The surface this nanobody covers on its target, a PqqD family protein from Paracoccaceae, is largely hydrophobic: the face of a few strands, a helical stretch rich in leucine, and the loops nearby, with acidic residues around the rim.

Target: MSKNKFEVPSESIVHEEFDGDLVILNLETGQYFGLNLTASLIWNALMQGASADSLASINGISSTLQSFITRLVDLGLVVETTSPGTQPDPVLKKSLEDASAAPDLEIYDDLSDLILADPIHDVDNAEGWPKMPGQS

Starting nanobody: QVQLQESGGGLVQPGGSLRLSCTASESNVIRVIMGWYRQISGKERELVARIFILIGETDYSDSVKGRFTITRDNTKNTVYLQMNSLKRGDTAVYYCNALILDSFIPALIWGQGTQVTVSS

Predicted structure:
């Protein structure tokens, strides 16, 4: 397990809470990711600077943590740094100890066409611009 | 259901200024992008300016760069378009637009439009 901090690789990767669930958005690609409770807690711990090895001692996630972090890296959501990580905050650690499900996320890419359509570079080009209402 | 309320249009002389505002109704959605499109009479609707709500990045069409500024006030769910140095060619209906996530489903929402007329 890594002893280092993880960070998001770009300012375009943001997270929001939606009805108590964490959503990660990649505004460059238009992908977004719905995280379950366990995954949300791991993400929050990583964003606070916790190392993977500091989380690995938590029984509820010890067997699934590495594969989940590898998945986050493979999706381009985090990168490992060279800076030493820390322990998670005690409240977050307790919440992870009480979690019962394996960490998981769902991938959505429905935004990509809507974000990546960019008519700004061609003022007279209708490509990427919405059509007139009532297109009969 | 998110609804967009636009205001601030009107009649102005060339070289004048107007400020448009667009307020999104309170709802449990993620607002990703908000901005303005305009429809000049006889032409297709075109992007004027947009802002990525979560990070504050902005994009402008070439025809308005340096003259128009889009800003956000996330506490009021509102974006503003400051339009300076207005030209007769800026006469159009201006539509607010939002790209949102509603329960993980993306949607494009349009305002009703507000008329801007630049005439002496």
């Amino acid at each position: 397990m890594s002893k280092n901090k993880f960070e998001v690789p770009s300012e375009s990767i943001v997270h929001e809470e939606f009805d108590g669930d964490l959503v990660i958005l990649n505004l460059e690609t238009g992908q977004y990711f719905g995280l379950n409770l366990t995954a949300s807690l791991i993400w929050n711990a990583l964003m606070q600077g916790a190392s993977a090895d500091s989380l690995a001692s938590i029984n509820g996630i010890s067997s699934t943590l590495q594969s989940f972090i590898t998945r986050l890296v493979d999706l381009g959501l985090v990168v490992e740094t060279t800076s030493p990580g820390t322990q998670p905050d005690p409240v977050l650690k307790k919440s992870l100890e009480d979690a019962s499900a394996a960490p998981d996320l769902e991938i959505y890419d429905d935004l990509s066409d809507l974000i990546l359509a960019d008519p700004i570079h061609d003022v007279d080009n209708a490509e990427g611009w919405p059509k007139m209402p009532g297109q009969s | 259901q998110v609804q967009l309320q636009e205001s601030g249009g009107g009649l102005v002389q060339p070289g004048g200024s107007l400020r448009l505002s667009c307020t999104a109704s309170e709802s449990n959605v993620i607002r990703v992008i908000m901005g303005w499109y305009r429809q000049i009479s006889g032409k297709e609707r075109e992007l004027v300016a947009r802002i990525f709500i979560l990070i504050g990045e902005t994009d402008y069409s070439d025809s308005v760069k340096g003259r128009f500024t889009i800003t956000r006030d996330n506490t009021k769910n509102t974006v503003y378009l400051q339009m300076n140095s207005l030209k007769r060619g800026d006469t159009a209906v201006y539509y607010c637009n939002a790209l949102i996530l509603d329960s993980f489903i993306p949607a494009l929402i349009w305002g009703q439009g507000t008329q801007v007329t630049v005439s002496s």

Every structure and binding change here is computed, not measured in the lab. Each design mutates the parent sequence, the best nanobody so far. Mutated residues are always the nanobody's, numbered sequentially, and the residues they touch are the target's.

The first design changes Phe104 to Leu and Pro106 to Gln in CDR3. Phe104 rests on the target's Phe18, Val23, Tyr32, Gly34 and Tyr108, with a backbone hydrogen bond to Tyr32, while Pro106 meets Asp110 and Leu111. The result is a far poorer predicted binder, with no reliable pose. Losing proline's rigidity may loosen the loop, though the mutations cannot be separated.

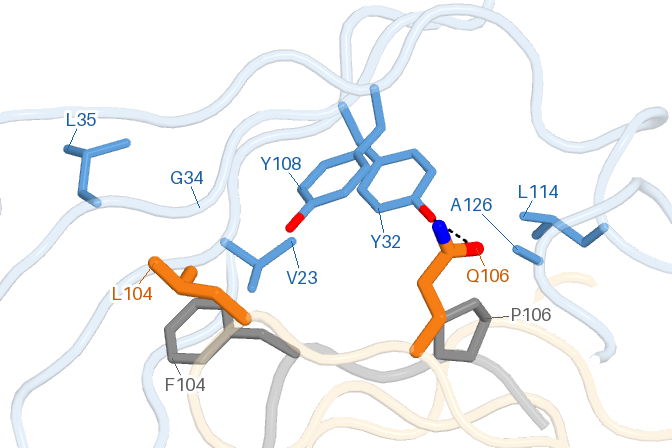
Phe104 to Leu and Pro106 to Gln (old side chains gray, new orange) near the target's Val23, Tyr32 and Tyr108 (blue). The close-ups each come from a single predicted structure, whose polar contacts are dashed; some don't hold up in repeat predictions, and the text doesn't count them.

Next come Ile55 to Leu, in CDR2 against the target's Leu27, and Leu101 to Phe, in CDR3 against Tyr32 and Leu111. This design badly underperforms in silico. Both mutations stay hydrophobic, and without a trustworthy pose the cause is unclear.

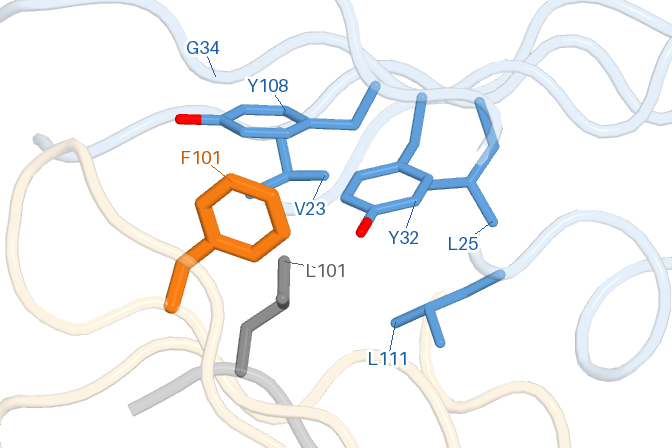
Leu101 to Phe among the target's Leu25, Tyr32 and Leu111.

The third design combines Ile30 to Thr, Leu99 to Ser and Phe104 to Tyr. Ile30, in CDR1, covers the target's Glu16, Phe18 and Val23, Leu99 covers Leu111 and Leu114, and Phe104 lies over Val23 and Tyr32. It is a much poorer predicted binder and finds no dependable placement. Each mutation brings a hydroxyl to a greasy contact, where burial is probably costly.

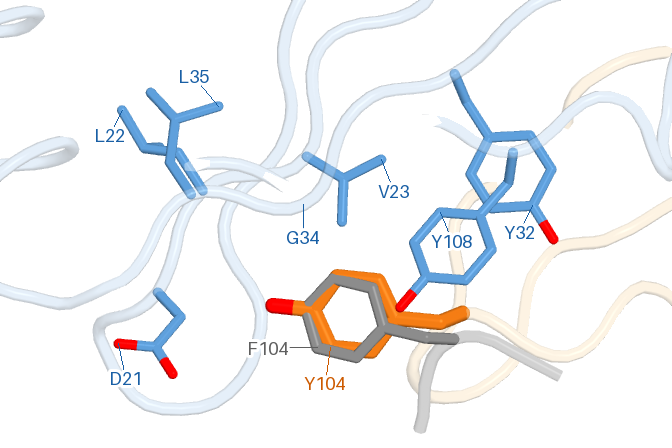
Phe104 to Tyr beside the target's Val23, Tyr32 and Tyr108.

Phe104 to Met alters that same strand contact, and Leu108 to Phe alters a contact with the target's Leu114. The pair outperforms in silico and becomes the parent sequence. Met104 keeps Val23, Tyr32, Tyr108 and the backbone hydrogen bond, and Phe108 stays on Leu114. A flexible chain may fit the strands better, or the new ring may cover more of the helix.

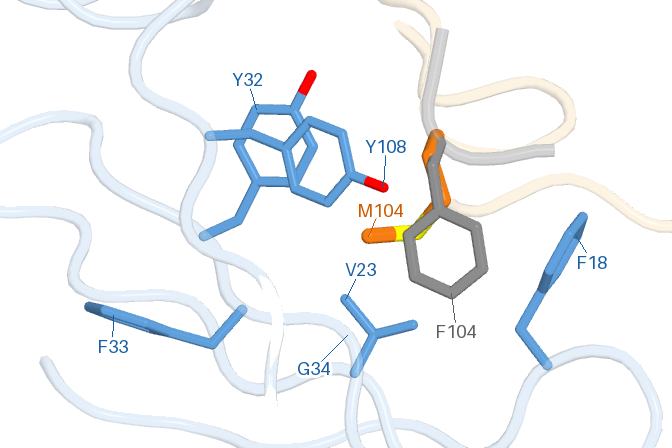
Phe104 to Met with the target's Phe18, Val23, Tyr32 and Tyr108.

Val32 to Ile enlarges a residue that grazes the target's Leu25 and Leu27, while Ala107 to Ser changes one with no lasting contact. Predicted binding is about level, so the parent stays. Ile32 reaches Leu25 and Leu111, but the nanobody's Leu101 loses Leu111, suggesting that one contact simply replaces another.

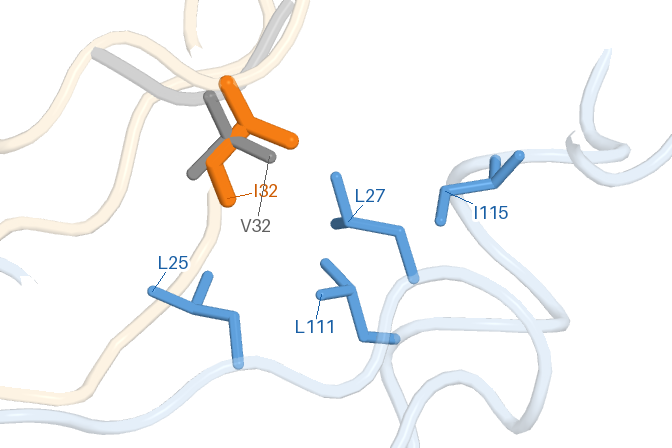
Val32 to Ile near the target's Leu25, Leu27 and Leu111.

The sixth design makes Ile30 to Ser, Leu101 to Gln and Phe108 to Ser. The old residues touch the target's Glu16 and Val23, Tyr32 and Leu111, and Leu114, respectively. It underperforms heavily in silico, with no credible pose, probably because polar groups replace hydrophobic cover across the patch.

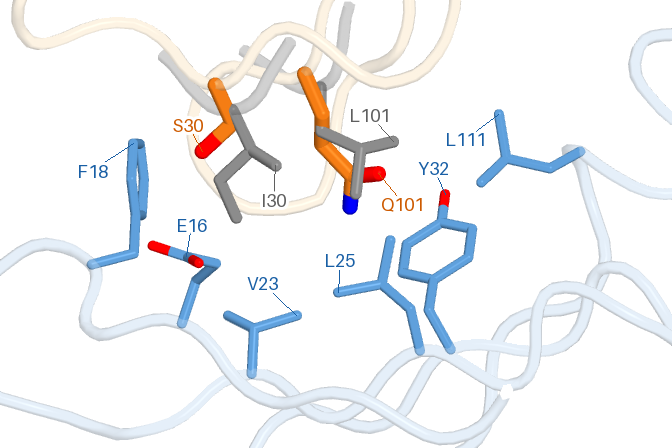
Leu101 to Gln and Ile30 to Ser, overlaid on the parent's pose by the target's Val23, Tyr32 and Leu111.

Ile30 to Thr now joins Ile55 to Phe, Pro106 to Asp and Phe108 to Leu. Ile30 sits on the target's Glu16 and Val23, Ile55 on Leu27, Pro106 on Asp110, Leu111 and Leu114, and Phe108 on Leu114. This is a far poorer predicted binder, with an uncertain pose. One suspect is Asp106, which could be repelled by the target's Asp110.

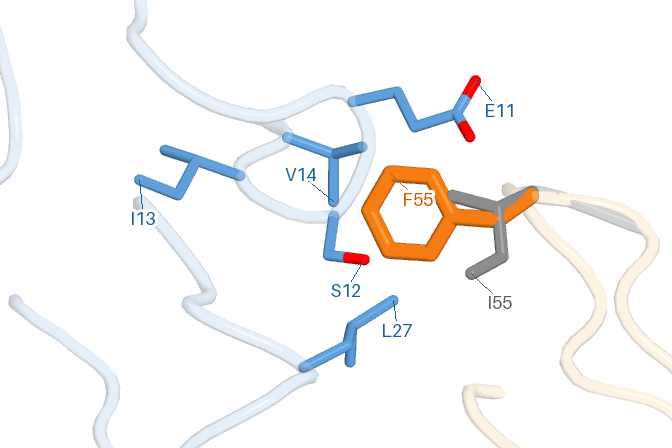
Ile55 to Phe, overlaid on the parent's pose near the target's Glu11, Val14 and Leu27.

The eighth design carries Val29 to Ala, Ile53 to Thr, Met104 to Leu and Phe108 to Gln. Val29 brushes the target's Phe18, Ile53 has no stable partner, Met104 covers Val23, Tyr32 and Tyr108, and Phe108 covers Leu114. It ties in silico, leaving the parent in place. Leu104 reproduces methionine's contacts, so leucine appears acceptable here. Gln108 only skims Leu114 and Pro119, and the nanobody's Asn28 loses its hydrogen bond to Asp19, at little apparent net cost.

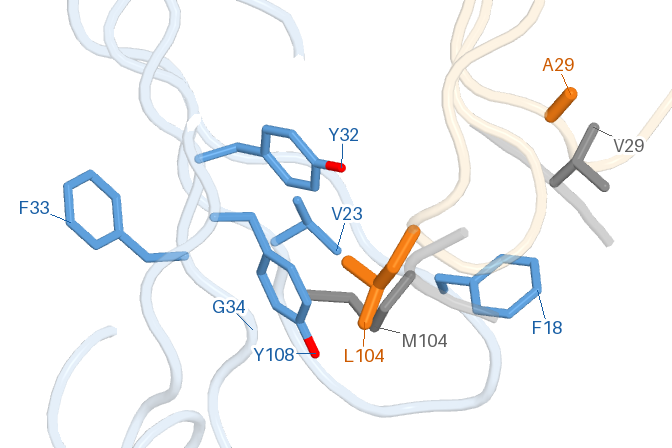
Met104 to Leu and Val29 to Ala with the target's Phe18, Val23 and Tyr32.

Phe52 to Tyr, Ile105 to Thr and Phe108 to Tyr each add a hydroxyl. Phe52, in CDR2, leans on the target's Ile115 and Phe108 on Leu114, while Ile105 has no regular contact. The design is a poorer predicted binder, and its pose shifts. Tyr108 of the nanobody hydrogen bonds to Leu114's backbone, but Tyr52 moves to Met132 and Pro133, and its Ile33 and Arg50 also release Ile115. Losing that grip likely outweighs the new bond.

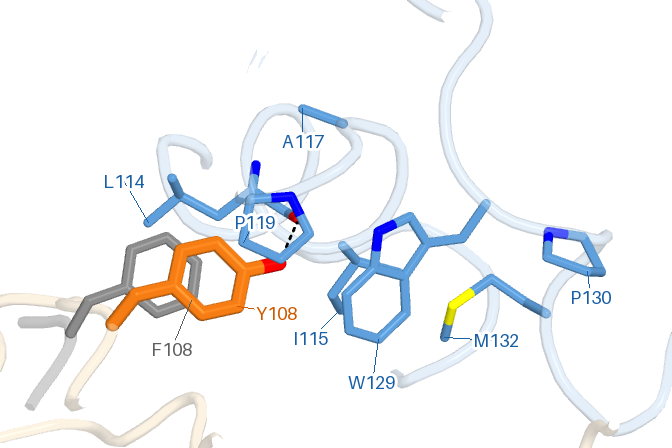
Phe108 to Tyr near the target's Leu114, Ile115 and Pro119.

The tenth design brings Val32 to Tyr, Leu101 to Val and Met104 to Lys. Val32 skims the target's Leu25 and Leu27, while the other two flank its Tyr32. It underperforms severely in silico and yields no reliable pose. Lysine would likely bury a charge, and valine may be too short to reach Leu111.

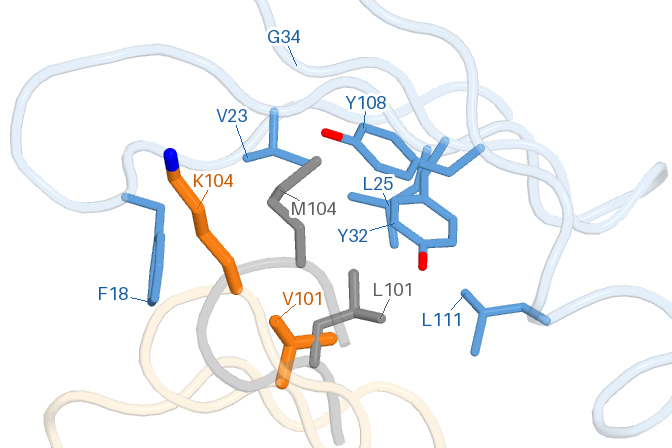
Met104 to Lys and Leu101 to Val, overlaid on the parent's pose by the target's Val23, Tyr32 and Leu111.

Then come Leu54 to Met, Leu99 to Pro and Leu101 to Arg. These leucines touch the target's Val14, Glu16 and Leu25, its Leu114, and its Tyr32 and Leu111, respectively. The outcome is a much poorer predicted binder with no settled placement. Proline may distort the base of CDR3, and arginine's charge ill suits an oily site.

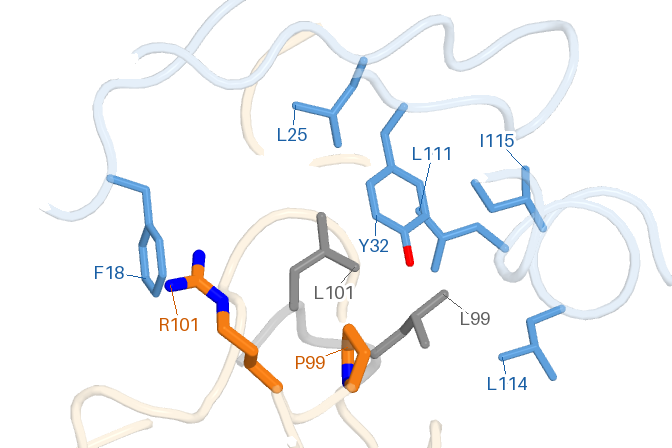
Leu101 to Arg and Leu99 to Pro, overlaid on the parent's pose near the target's Tyr32, Leu111 and Leu114.

Phe52 to Gly removes a side chain from the target's Ile115, and Asp102 to Leu changes one that barely reaches Phe18. This design underperforms in silico. The pose moves, Gly52 holds no contact, and Leu102 still only grazes Phe18. Leaving Ile115 less covered is the likely cost.

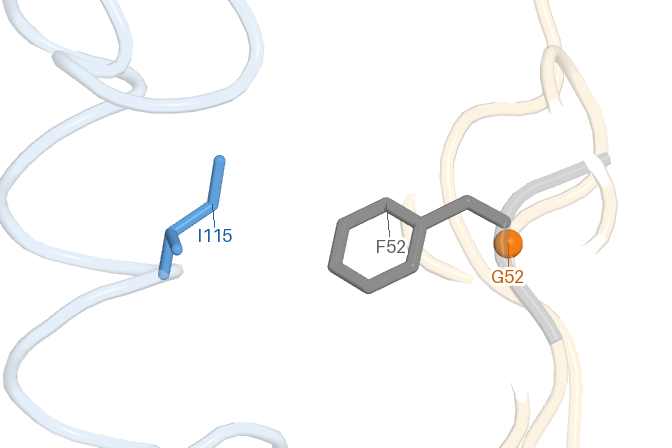
Phe52 to Gly beside the target's Ile115.

Leu101 to Glu, Ser103 to Asn and Met104 to Leu alter neighbors around the target's Tyr32, with Ser103 just brushing Phe18. The design is a far poorer predicted binder and lacks a credible pose. Since Leu104 has been tolerated, suspicion falls on the glutamate, a charge facing Tyr32 and Leu111.

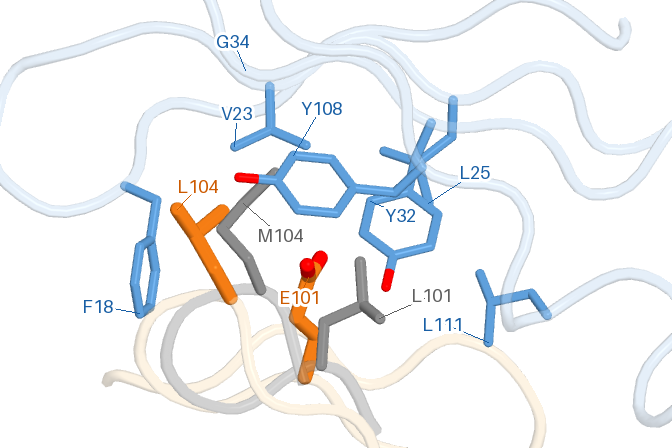
Met104 to Leu and Leu101 to Glu, overlaid on the parent's pose by the target's Val23, Tyr32 and Leu111.

Met104 to Leu and Phe108 to Gln, at the target's Tyr32 and Leu114, return with Asn28 to Ile and Phe52 to Ile. Asn28 touches Phe18 and hydrogen bonds to Asp19, and Phe52 covers Ile115. The combination underperforms sharply in silico, with no dependable pose. Weakening several contacts together may be too much, but no single cause stands out.

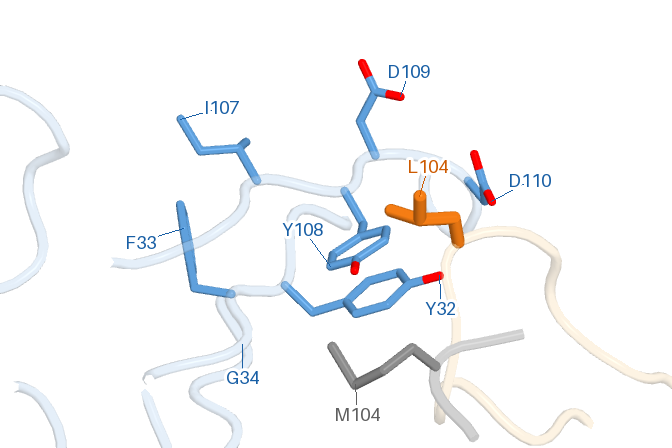
Met104 to Leu, overlaid on the parent's pose near the target's Tyr32, Gly34 and Tyr108.

The fifteenth design makes Leu54 to Tyr, Leu101 to Phe, Ser103 to Arg and Met104 to Leu. Leu54 spans the target's Val14, Glu16 and Leu25, Leu101 and Met104 flank Tyr32, and Ser103 grazes Phe18. It is a better predicted binder and takes over as the parent sequence. Arg103 forms a salt bridge with Asp19 and hydrogen bonds to Phe18's backbone. Phe101 spreads over Leu25, Tyr32, Leu111 and Leu114, Leu104 adds Gly34, and Tyr54 keeps only Val14. Charge pairing and fuller packing plausibly both help, although the second design shows that Phe101's value depends on its company.

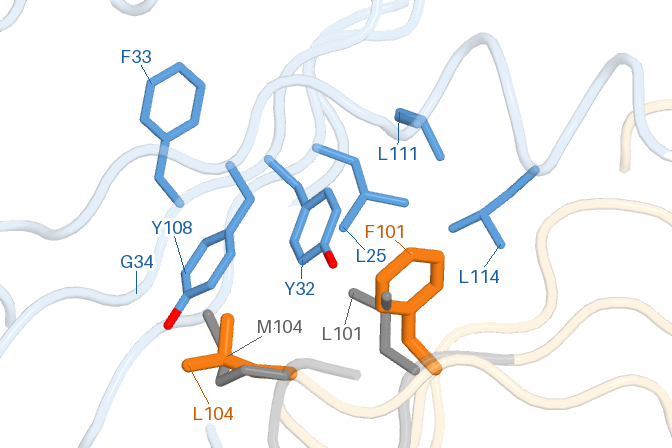
Met104 to Leu and Leu101 to Phe among the target's Leu25, Tyr32, Tyr108 and Leu111.

Next are Phe52 to Trp, Asp59 to Tyr and Phe108 to Met. In this parent, Phe52 touches the target's Ile115 and Pro133, Asp59 skims Lys131, and Phe108 lies on Ala117 and Pro119. The design is a much poorer predicted binder. In a shifted pose, Trp52 trades Ile115 for Leu27, Trp129 and Met132, Tyr59 finds no partner, and Met108 moves to Leu114. Tryptophan may be too bulky to sit on Ile115.

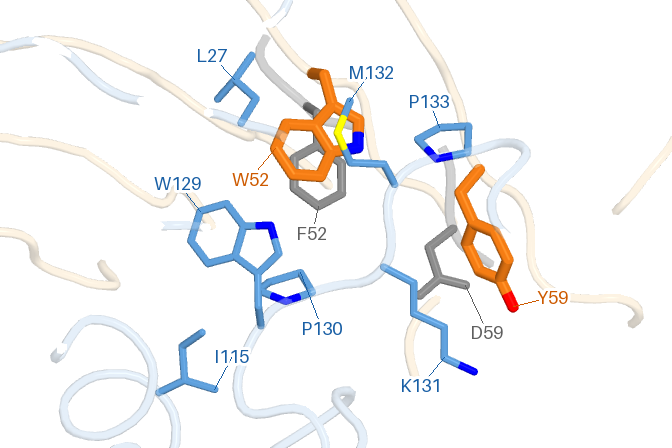
Phe52 to Trp and Asp59 to Tyr near the target's Ile115, Trp129 and Lys131.

Ile33 to Val and Phe52 to Ile shrink two residues on the target's Ile115, while Ile109 to Val trims one with no steady contact. This design outperforms in silico and becomes the parent sequence. Val33 and Ile52 both hold Ile115, and the nanobody's Val32 joins them. Compact branched chains may close around it more snugly, though Ile52 was no help in the fourteenth design's setting.

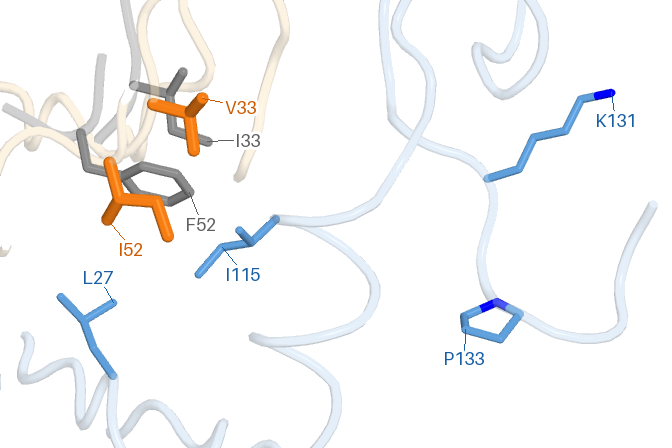
Phe52 to Ile and Ile33 to Val beside the target's Ile115.

Another design combines Asn28 to Ala, Val32 to Pro, Leu104 to Tyr and Phe108 to Met. Asn28 touches the target's Phe18, Val32 its Ile115, and Leu104 its Val23, Tyr32, Gly34 and Tyr108. Phe108 covers Ala117, Pro119 and Pro130, with a backbone hydrogen bond to Gly128. It underperforms by a wide margin in silico. Ala28 loses contact, Pro32 moves to Leu25, Tyr104 retains only the target's Tyr108, and Met108 loses the Gly128 bond. These combined losses probably explain the drop.

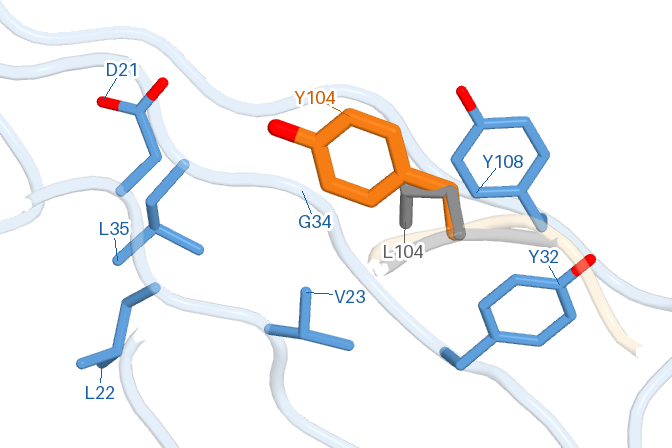
Leu104 to Tyr near the target's Val23, Tyr32 and Tyr108.

The seventeenth design is the best overall, a far better predicted binder than the start, with a confidently modelled interface. It carries Val33, Ile52, Tyr54, Phe101, Arg103, Leu104, Phe108 and Val109.

Final nanobody: QVQLQESGGGLVQPGGSLRLSCTASESNVIRVVMGWYRQISGKERELVARIIIYIGETDYSDSVKGRFTITRDNTKNTVYLQMNSLKRGDTAVYYCNALIFDRLIPAFVWGQGTQVTVSS

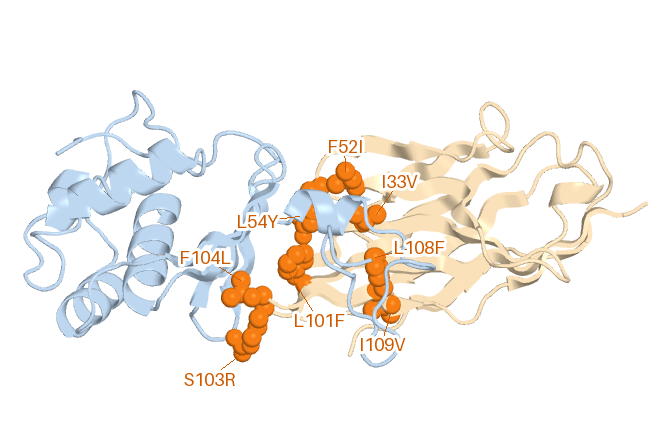
The final complex, with the target pale blue, the nanobody pale orange and its mutated side chains as orange spheres.

The predictions favor hydrophobic cover across this target's strands and helix. On the nanobody, that means Ile30 over the target's Phe18 and Val23, leucine or methionine at 104 against Tyr32 and Tyr108, and leucine or, in the right setting, phenylalanine at 101 against Tyr32 and Leu111. The target's Ile115 suits compact hydrophobic residues at nanobody positions 32, 33 and 52, plus a hydrogen bond from Arg50 to its backbone. The nanobody's Leu99 and Pro106 cover Leu114, Phe108 lies along the Pro119 loop, and Arg103 pairs with Asp19 at the rim.

The predictions disfavor designs with polar residues at 30, 99, 101 or 106, lysine or tyrosine at 104, and glycine, tyrosine or tryptophan at 52. Because these mutations come in groups, each preference is an inference, but together they suggest keeping the center greasy and closely fitted, with charge reserved for the edge.